# Mutating a minibinder against ribosomal protein bS6

Target, small ribosomal subunit protein bS6: MRHYEIVFMVHPDQSEQVPSMIERYTGIVESNGGKVHRLEDWGRRQLAYPINKLIKAHYVLMNVECGKDELDELESLFRFNDAVIRNMVLGRDEAVTEPSPLARSQEKDEEEGGRTAEA

Starting binder: NKIAEAAIRAFEKSPSAEVYLEVAEKYSKKQNRAILRELKRRSKESPRLARIRRDFAKAFAMIFGESEEELNQ

The predicted pose of the binder on its target:
């Protein structure tokens, strides 16, 4: 078992599929004793550099603990799912459970008055 | 070089996907290649910076659509 930090980009027209993608990917991670330690849905974000004329993408961050077989399956799904336009996978030395700076900024906005902000 | 120094300092403080993506998105492709070049130079004496270079190259590839092998030339 090793720790990984994954970011994947979803085509903005396919944002409605993100919850089901997360569910599927979480199932794969957990299928052989793994665990998702952090999951953040960053929503649609403007791209600094257009991808195939797209100016936005839906970003998702996952920190997982899983075996190599589970990681290989995830990477295969990213590669062959047309809705996932880019991804990256980083190795980590330990579980990451603390919210990212971006998630902390969103959480602060919700506390101060953004009670209806999309989660 | 000031950009490369600032980026590397940020990476060392928080070697994370968010920081790598923030830097890749903040600077031009040319500037990001200069950051990778400086990381390669420093990584000869630092296993930590070698790991950071490999990870930042993935963020660069994600944002700009280039392969990691091309970035390591």
């Amino acid at each position: 078992m090793r720790h990984y930090e994954i970011v994947f980009m979803v085509h903005p027209d396919q944002s409605e599929q993100v919850p089901s993608m997360i569910e599927r990917y979480t199932g794969i991670v957990e299928s052989n004793g793994g665990k998702v330690h952090r999951l953040e849905d960053w929503g649609r974000r403007q791209l600094a550099y257009p991808i195939n004329k797209l100016i936005k993408a839906h970003y998702v961050l996952m920190n997982v603990e899983c075996g190599k077989d589970e990681l290989d399956e995830l990477e295969s799904l990213f590669r062959f799912n047309d809705a996932v336009i880019r991804n990256m996978v980083l190795g980590r030395d330990e579980a990451v459970t603390e919210p990212s700076p971006l998630a902390r900024s969103q959480e602060k906005d919700e506390e101060e008055g953004g009670r209806t902000a999309e989660a | 070089n000031k950009i490369a120094e600032a980026a590397i300092r940020a990476f060392e403080k928080s070697p994370s996907a968010e920081v790598y993506l923030e830097v890749a998105e903040k600077y031009s492709k040319k500037q990001n290649r200069a950051i990778l070049r400086e990381l390669k130079r420093r990584s000869k004496e630092s296993p930590r910076l070698a790991r950071i270079r490999r990870d930042f190259a993935k963020a660069f590839a994600m944002i700009f659509g280039e392969s990691e092998e091309e970035l390591n030339q």

All structures and binding effects described here came from computation, not from experiment.

1. A17V+I63H scored far below the starting design, which remained the current lead. In binder helix 2, V17 kept alanine's contacts with target E5 and also reached V7, M88 and L90. In helix 4, I63 had only grazed the target, whereas H63 rested against target A48. Meanwhile, binder E25 lost its contacts with target A48 and Y59, and binder K58 came away from target L90. The new side chains may have gained their contacts by displacing others.

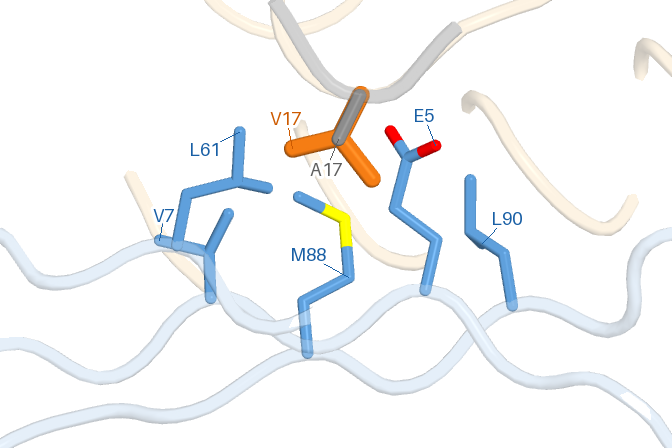
A17V beside target E5, V7, M88 and L90, with the old side chain gray, the new one orange and target residues blue. Throughout, dashed lines are the polar contacts of just the one model drawn; the description keeps to bonds found in a majority of the models.

2. M62F+F64Y scored about level with the current lead. In binder helix 4, M62 had lain across target strand residues V7, F8, M9, R86, N87 and M88. F62 traded F8 for Y59 and kept the backbone hydrogen bond to R86, while binder Y64 met target Y49 as phenylalanine had. Binder L21 gained target W42 and binder I63 gained a backbone hydrogen bond to R86, but binder E25 lost its bond to Y59. Gains and losses may have cancelled, and neither mutation was kept.

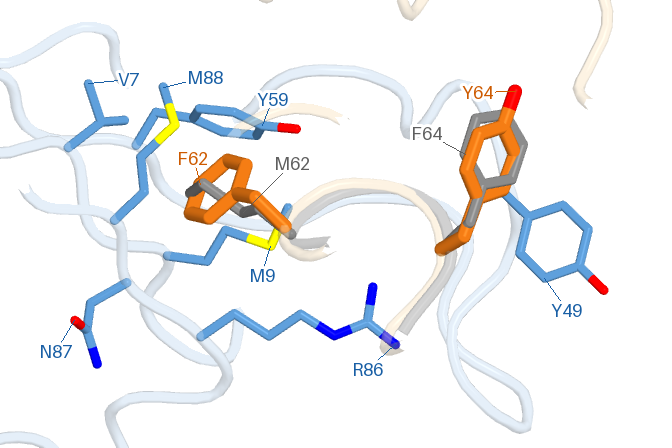
M62F+F64Y with target V7, M9, Y49, Y59, R86, N87 and M88.

3. A59M+M62F left predicted binding essentially unchanged, and the lead stayed. In binder helix 4, M59 touched only target M88, as the smaller alanine had. F62 retained all of methionine's partners and added target Y59. Binder L21, however, left target V7 and M88 for W42, and binder E25 again lost its hydrogen bond. Extra bulk near M88 perhaps just redistributed the packing.

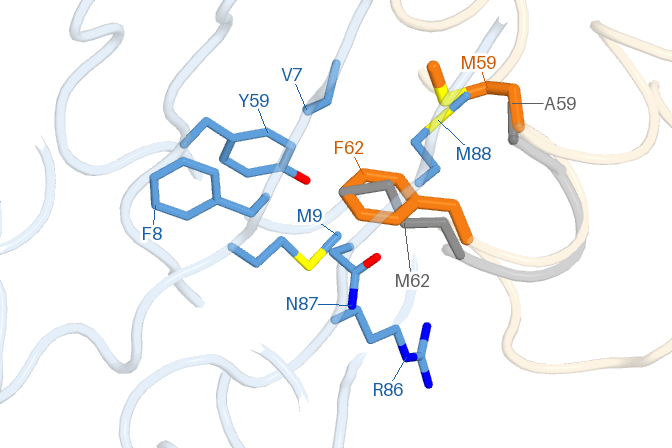
A59M+M62F among target V7, F8, M9, Y59, R86, N87 and M88.

4. L21P+E25K made the design far less likely to bind, by the model. In helix 2 of the lead, L21 covered target V7 and M88, while E25 lay against target A48 and hydrogen-bonded to Y59. The variant could not be placed reliably, so its contacts were unknown. Proline tends to break helices and lysine reversed a charge, and either could have been responsible.

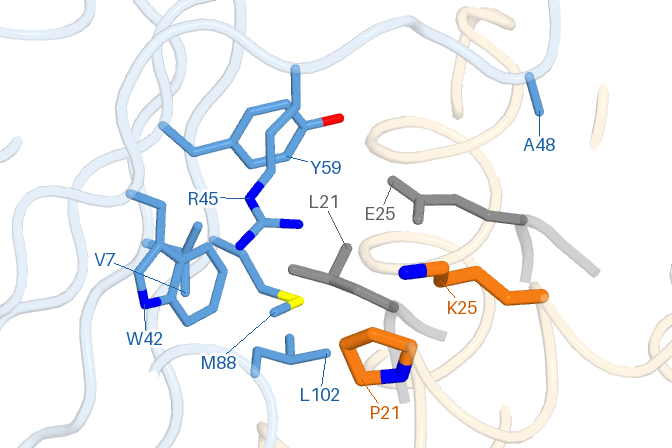
L21P+E25K with target V7, W42, R45, A48, Y59 and M88.

5. L21I+M62D gave a much poorer predicted binder. I21 preserved leucine's contacts with target V7 and M88 and added Y59. D62 kept the backbone hydrogen bond to target R86 but lost all of methionine's packing. Aspartate was the likelier cause, since a short, charged side chain covers little of a hydrophobic surface and is costly to remove from water.

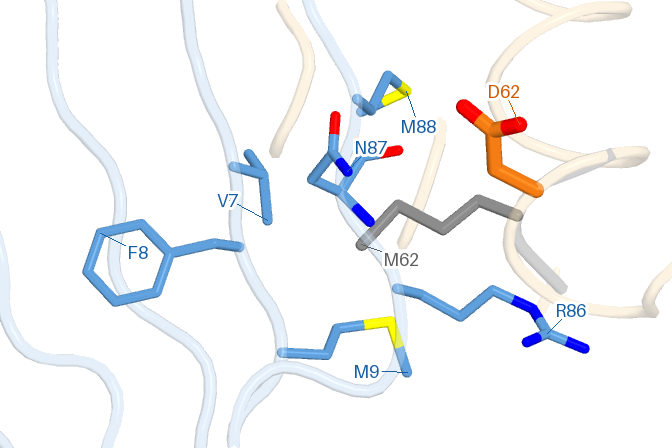
M62D beside target V7, F8, M9, R86, N87 and M88.

6. N1S+M62F scored above the current lead and replaced it. Binder residue 1 made no lasting target contact in either form. F62 kept methionine's partners and extended to target Y59, and binder I63 gained a backbone hydrogen bond to target R86. The aromatic ring plausibly covered this patch more fully. Yet M62F had brought no net gain in steps 2 and 3, so either its companions there offset it or N1S helped in a way the contacts did not show.

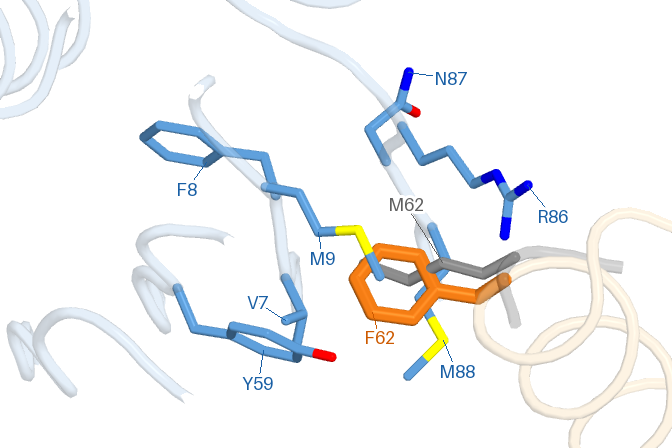
M62F against target V7, F8, M9, Y59, R86, N87 and M88.

7. I63M+F64I was predicted to diminish binding sharply. M63 leaned on target Y49 but lacked the backbone hydrogen bond that I63 had made to target R86. I64 still touched Y49, though without a ring, and binder F62 lost target F8. This stretch of helix 4 may have depended on the aromatic pairing with Y49, on isoleucine's shape at 63, or on both.

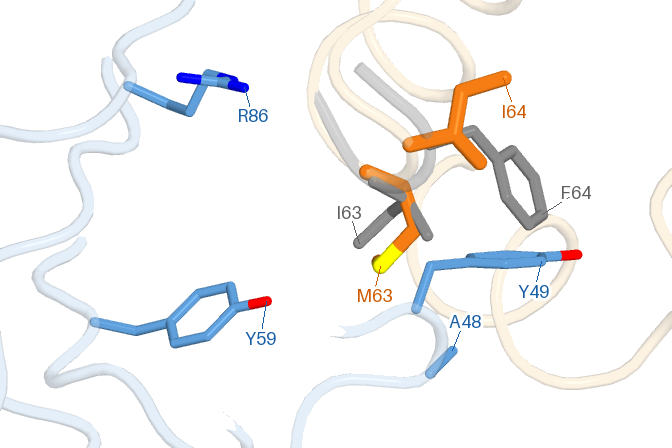
I63M+F64I near target A48, Y49, Y59 and R86.

8. E18K+L21F scored far below the current lead. There, E18 in binder helix 2 formed a salt bridge with target R38 and touched W42, S100 and P101. K18 paired with target E40 instead and kept only W42, while F21 added target Y59 to leucine's partners. The binder shifted, losing the salt bridge from its R51 to target D93, the hydrogen bond from its K58 to target V89, and F62's contact with target F8. The local gains apparently did not repay that movement.

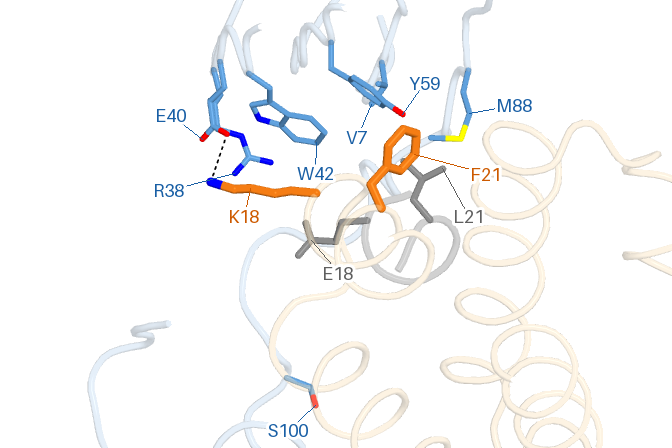
E18K+L21F with target V7, R38, E40, W42, Y59 and M88.

9. L21F+I63L produced a poorer predicted binder. F21 met the same target residues as leucine, V7, W42 and M88, and L63 kept the backbone hydrogen bond to target R86. Binder K58 even gained target M88. The contacts did not explain the decline.

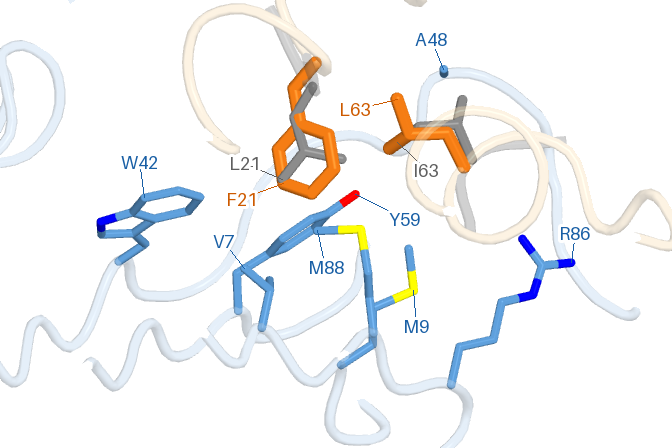
L21F+I63L among target V7, M9, W42, Y59, R86 and M88.

10. E18L+F62Y left the design much less likely to bind, by the model, and no dependable bound structure emerged. Leucine could not reproduce E18's salt bridge with target R38. Tyrosine added a hydroxyl to a ring that had rested on target V7, M9 and M88, where a polar group might have lacked a partner. The two effects could not be separated.

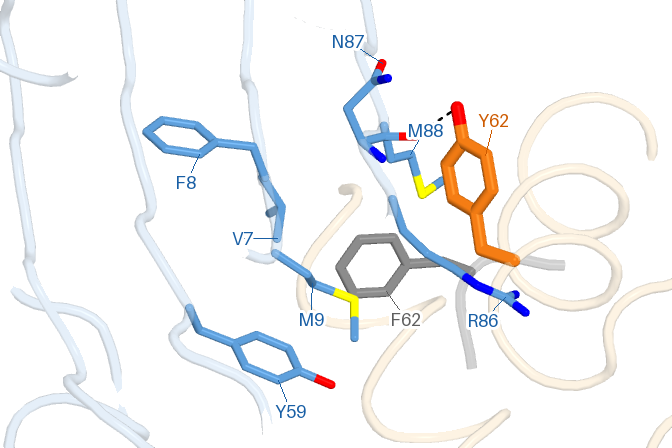
F62Y with target V7, F8, M9, Y59, R86, N87 and M88.

11. A17K+F62Q scored far below the current lead, with the binder's position again uncertain. A17 had sat close against target E5, hydrogen-bonded through its backbone, so lysine may have been too long despite its complementary charge. Glutamine put a polar amide where F62 had covered the target's hydrophobic strand patch, probably a poor exchange.

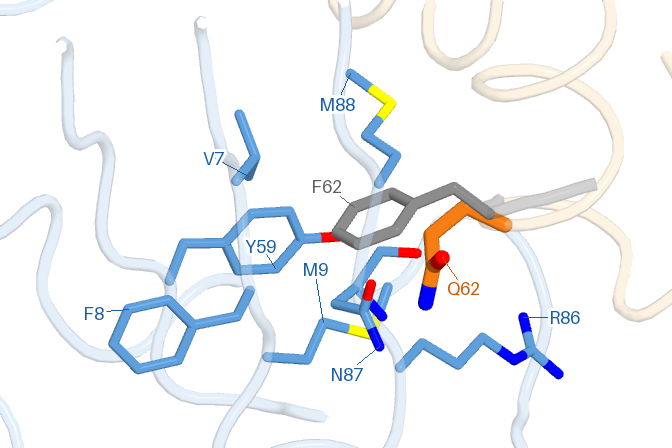
F62Q, laid onto the earlier design's pose, with target V7, M9, Y59, R86 and M88.

12. P15D+F62M was predicted to diminish binding. P15, in a binder loop, had only brushed target R92, whereas D15 made both a salt bridge and a backbone hydrogen bond to it. The restored M62 lost target Y59, binder I63 lost its bond to target R86, and binder E25 lost a salt bridge with target R45. The result fitted a preference for phenylalanine at 62, although a cost from removing proline could not be excluded.

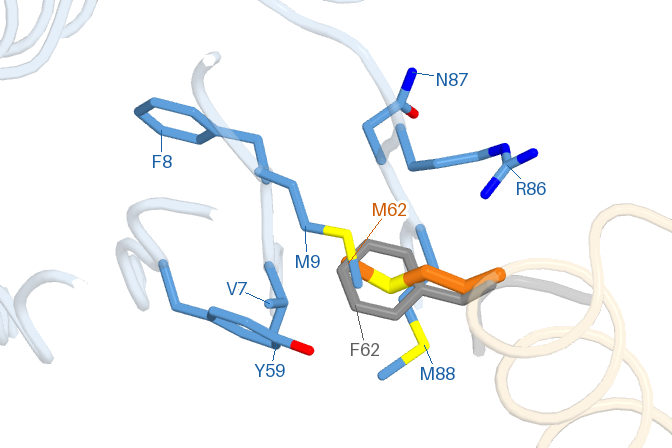
F62M beside target V7, F8, M9, Y59, R86, N87 and M88.

13. A17Y+F64W yielded a far poorer predicted binder, for which no trustworthy placement was found. Both mutations enlarged residues already in contact, A17 with target E5 and F64 with target Y49. Crowding was a plausible reason, and every larger residue tried at 17 had accompanied a steep decline, though always alongside a second mutation.

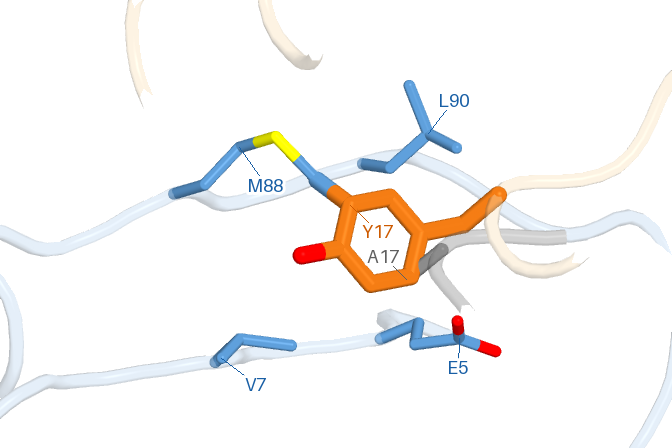
A17Y near target E5, V7, M88 and L90.

14. S16W+E25R was predicted to diminish binding greatly. W16, in a binder loop, merely skimmed the target, as serine had. R25 stayed against target A48 and formed hydrogen bonds to target Y59 and the backbone of Q46, but E25's salt bridge with target R45 was gone. A positive charge near R45 may have outweighed the new bonds, which would also fit the lysine of step 4.

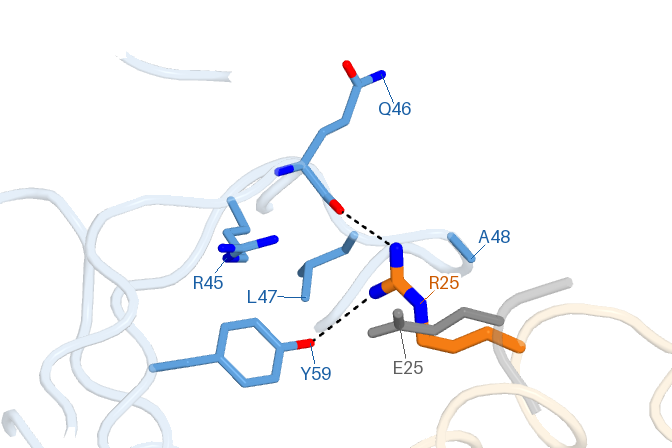
E25R with target R45, Q46, L47, A48 and Y59.

15. E18A+A61S was predicted to boost binding, and both mutations entered the current lead. A18 gave up the salt bridge with target R38 and the contact with S100, kept W42 and P101, and gained L102. Binder E22 also settled against L102. In helix 4, S61 remained as marginal to target R86 as alanine had been. A small residue at 18 may have let the target loop nestle against helix 2, as the longer lysine and leucine might not, but S61 could have contributed too.

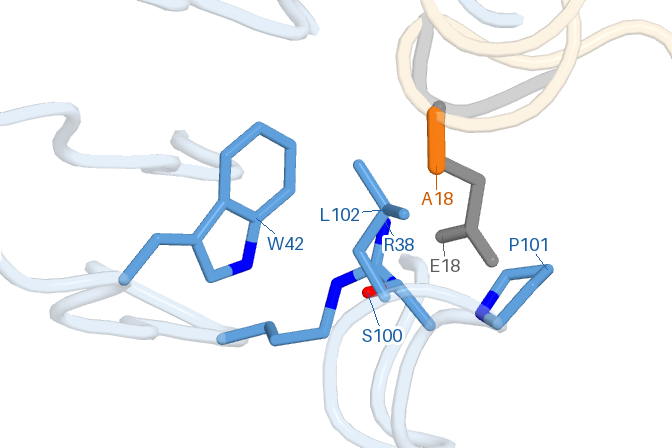
E18A beside target R38, W42, S100, P101 and L102.

16. D55I+F62N made the design far less likely to bind, by the model, and left its placement unresolved. In helix 4 of the lead, D55 rested on target L90, a neighbor that isoleucine might in principle have suited. Suspicion therefore fell more on the small, polar N62, which echoed the aspartate and glutamine tried over target V7, M9 and M88.

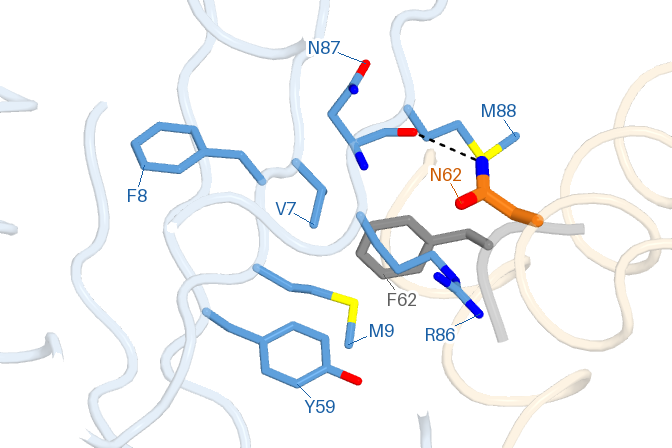
F62N with target V7, F8, M9, Y59, R86, N87 and M88.

17. A24L+F64Y gave a better predicted binder, which became the current lead. In helix 2, A24 had made no consistent target contact, and L24 only just reached target A48. Y64 kept an aromatic ring against target Y49, while binder F62 lost target F8. These contacts did not account for the gain. F64Y had also appeared in the neutral step 2, and neither mutation could be credited alone.

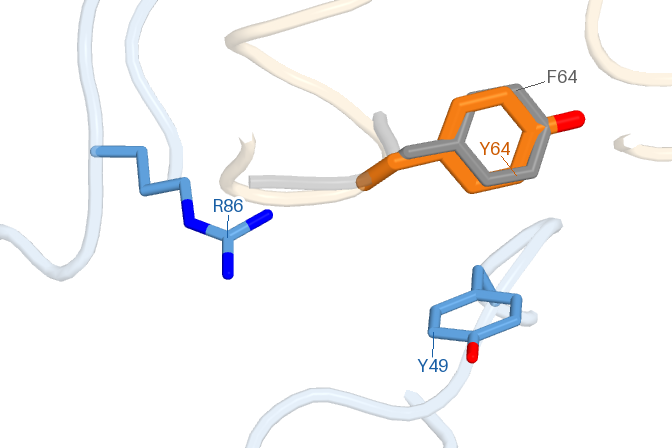
F64Y beside target Y49 and R86.

The best design overall was that of step 17, which carried N1S+E18A+A24L+A61S+M62F+F64Y, scored far above the starting design and had a confidently modelled interface.

Final binder: SKIAEAAIRAFEKSPSAAVYLEVLEKYSKKQNRAILRELKRRSKESPRLARIRRDFAKAFSFIYGESEEELNQ

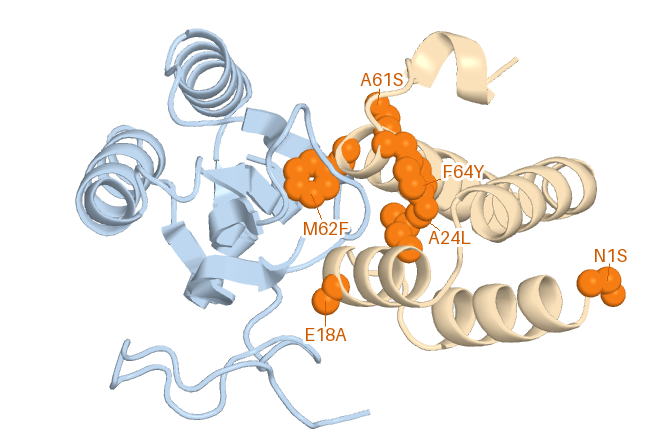
The final complex, with the target pale blue, the binder pale orange and side chains that differ from the start as orange spheres.

Against bS6, the predictions favored hydrophobic coverage of the target strands around V7, M9 and M88, supplied by binder helices 2 and 4. Binder position 62 was central, with phenylalanine apparently preferred and methionine workable, supported by leucine at 21 and alanine at 59. Beside it, the best design had isoleucine at 63, backbone hydrogen bonds from 62 and 63 to target R86, and an aromatic ring at 64 against target Y49, where phenylalanine or tyrosine served. The predictions also favored small side chains at binder 17, next to target E5, and at 18, next to target W42, P101 and L102, along with glutamate at 25 opposite target R45. Binder Y20, D55 and K58 surrounded target L90 and binder E22 met target P101 and L102, though alternatives there went largely unexplored.

The predictions disfavored variants with polar or charged groups at binder 62, larger residues at 17, a positive charge at 25, long replacements at 18, substitutions of L21 or I63, and isoleucine or tryptophan at 64. Because mutations always came in pairs, each of these preferences remained an inference. Added contacts, even salt bridges, often failed to improve predicted binding when existing ones were lost elsewhere.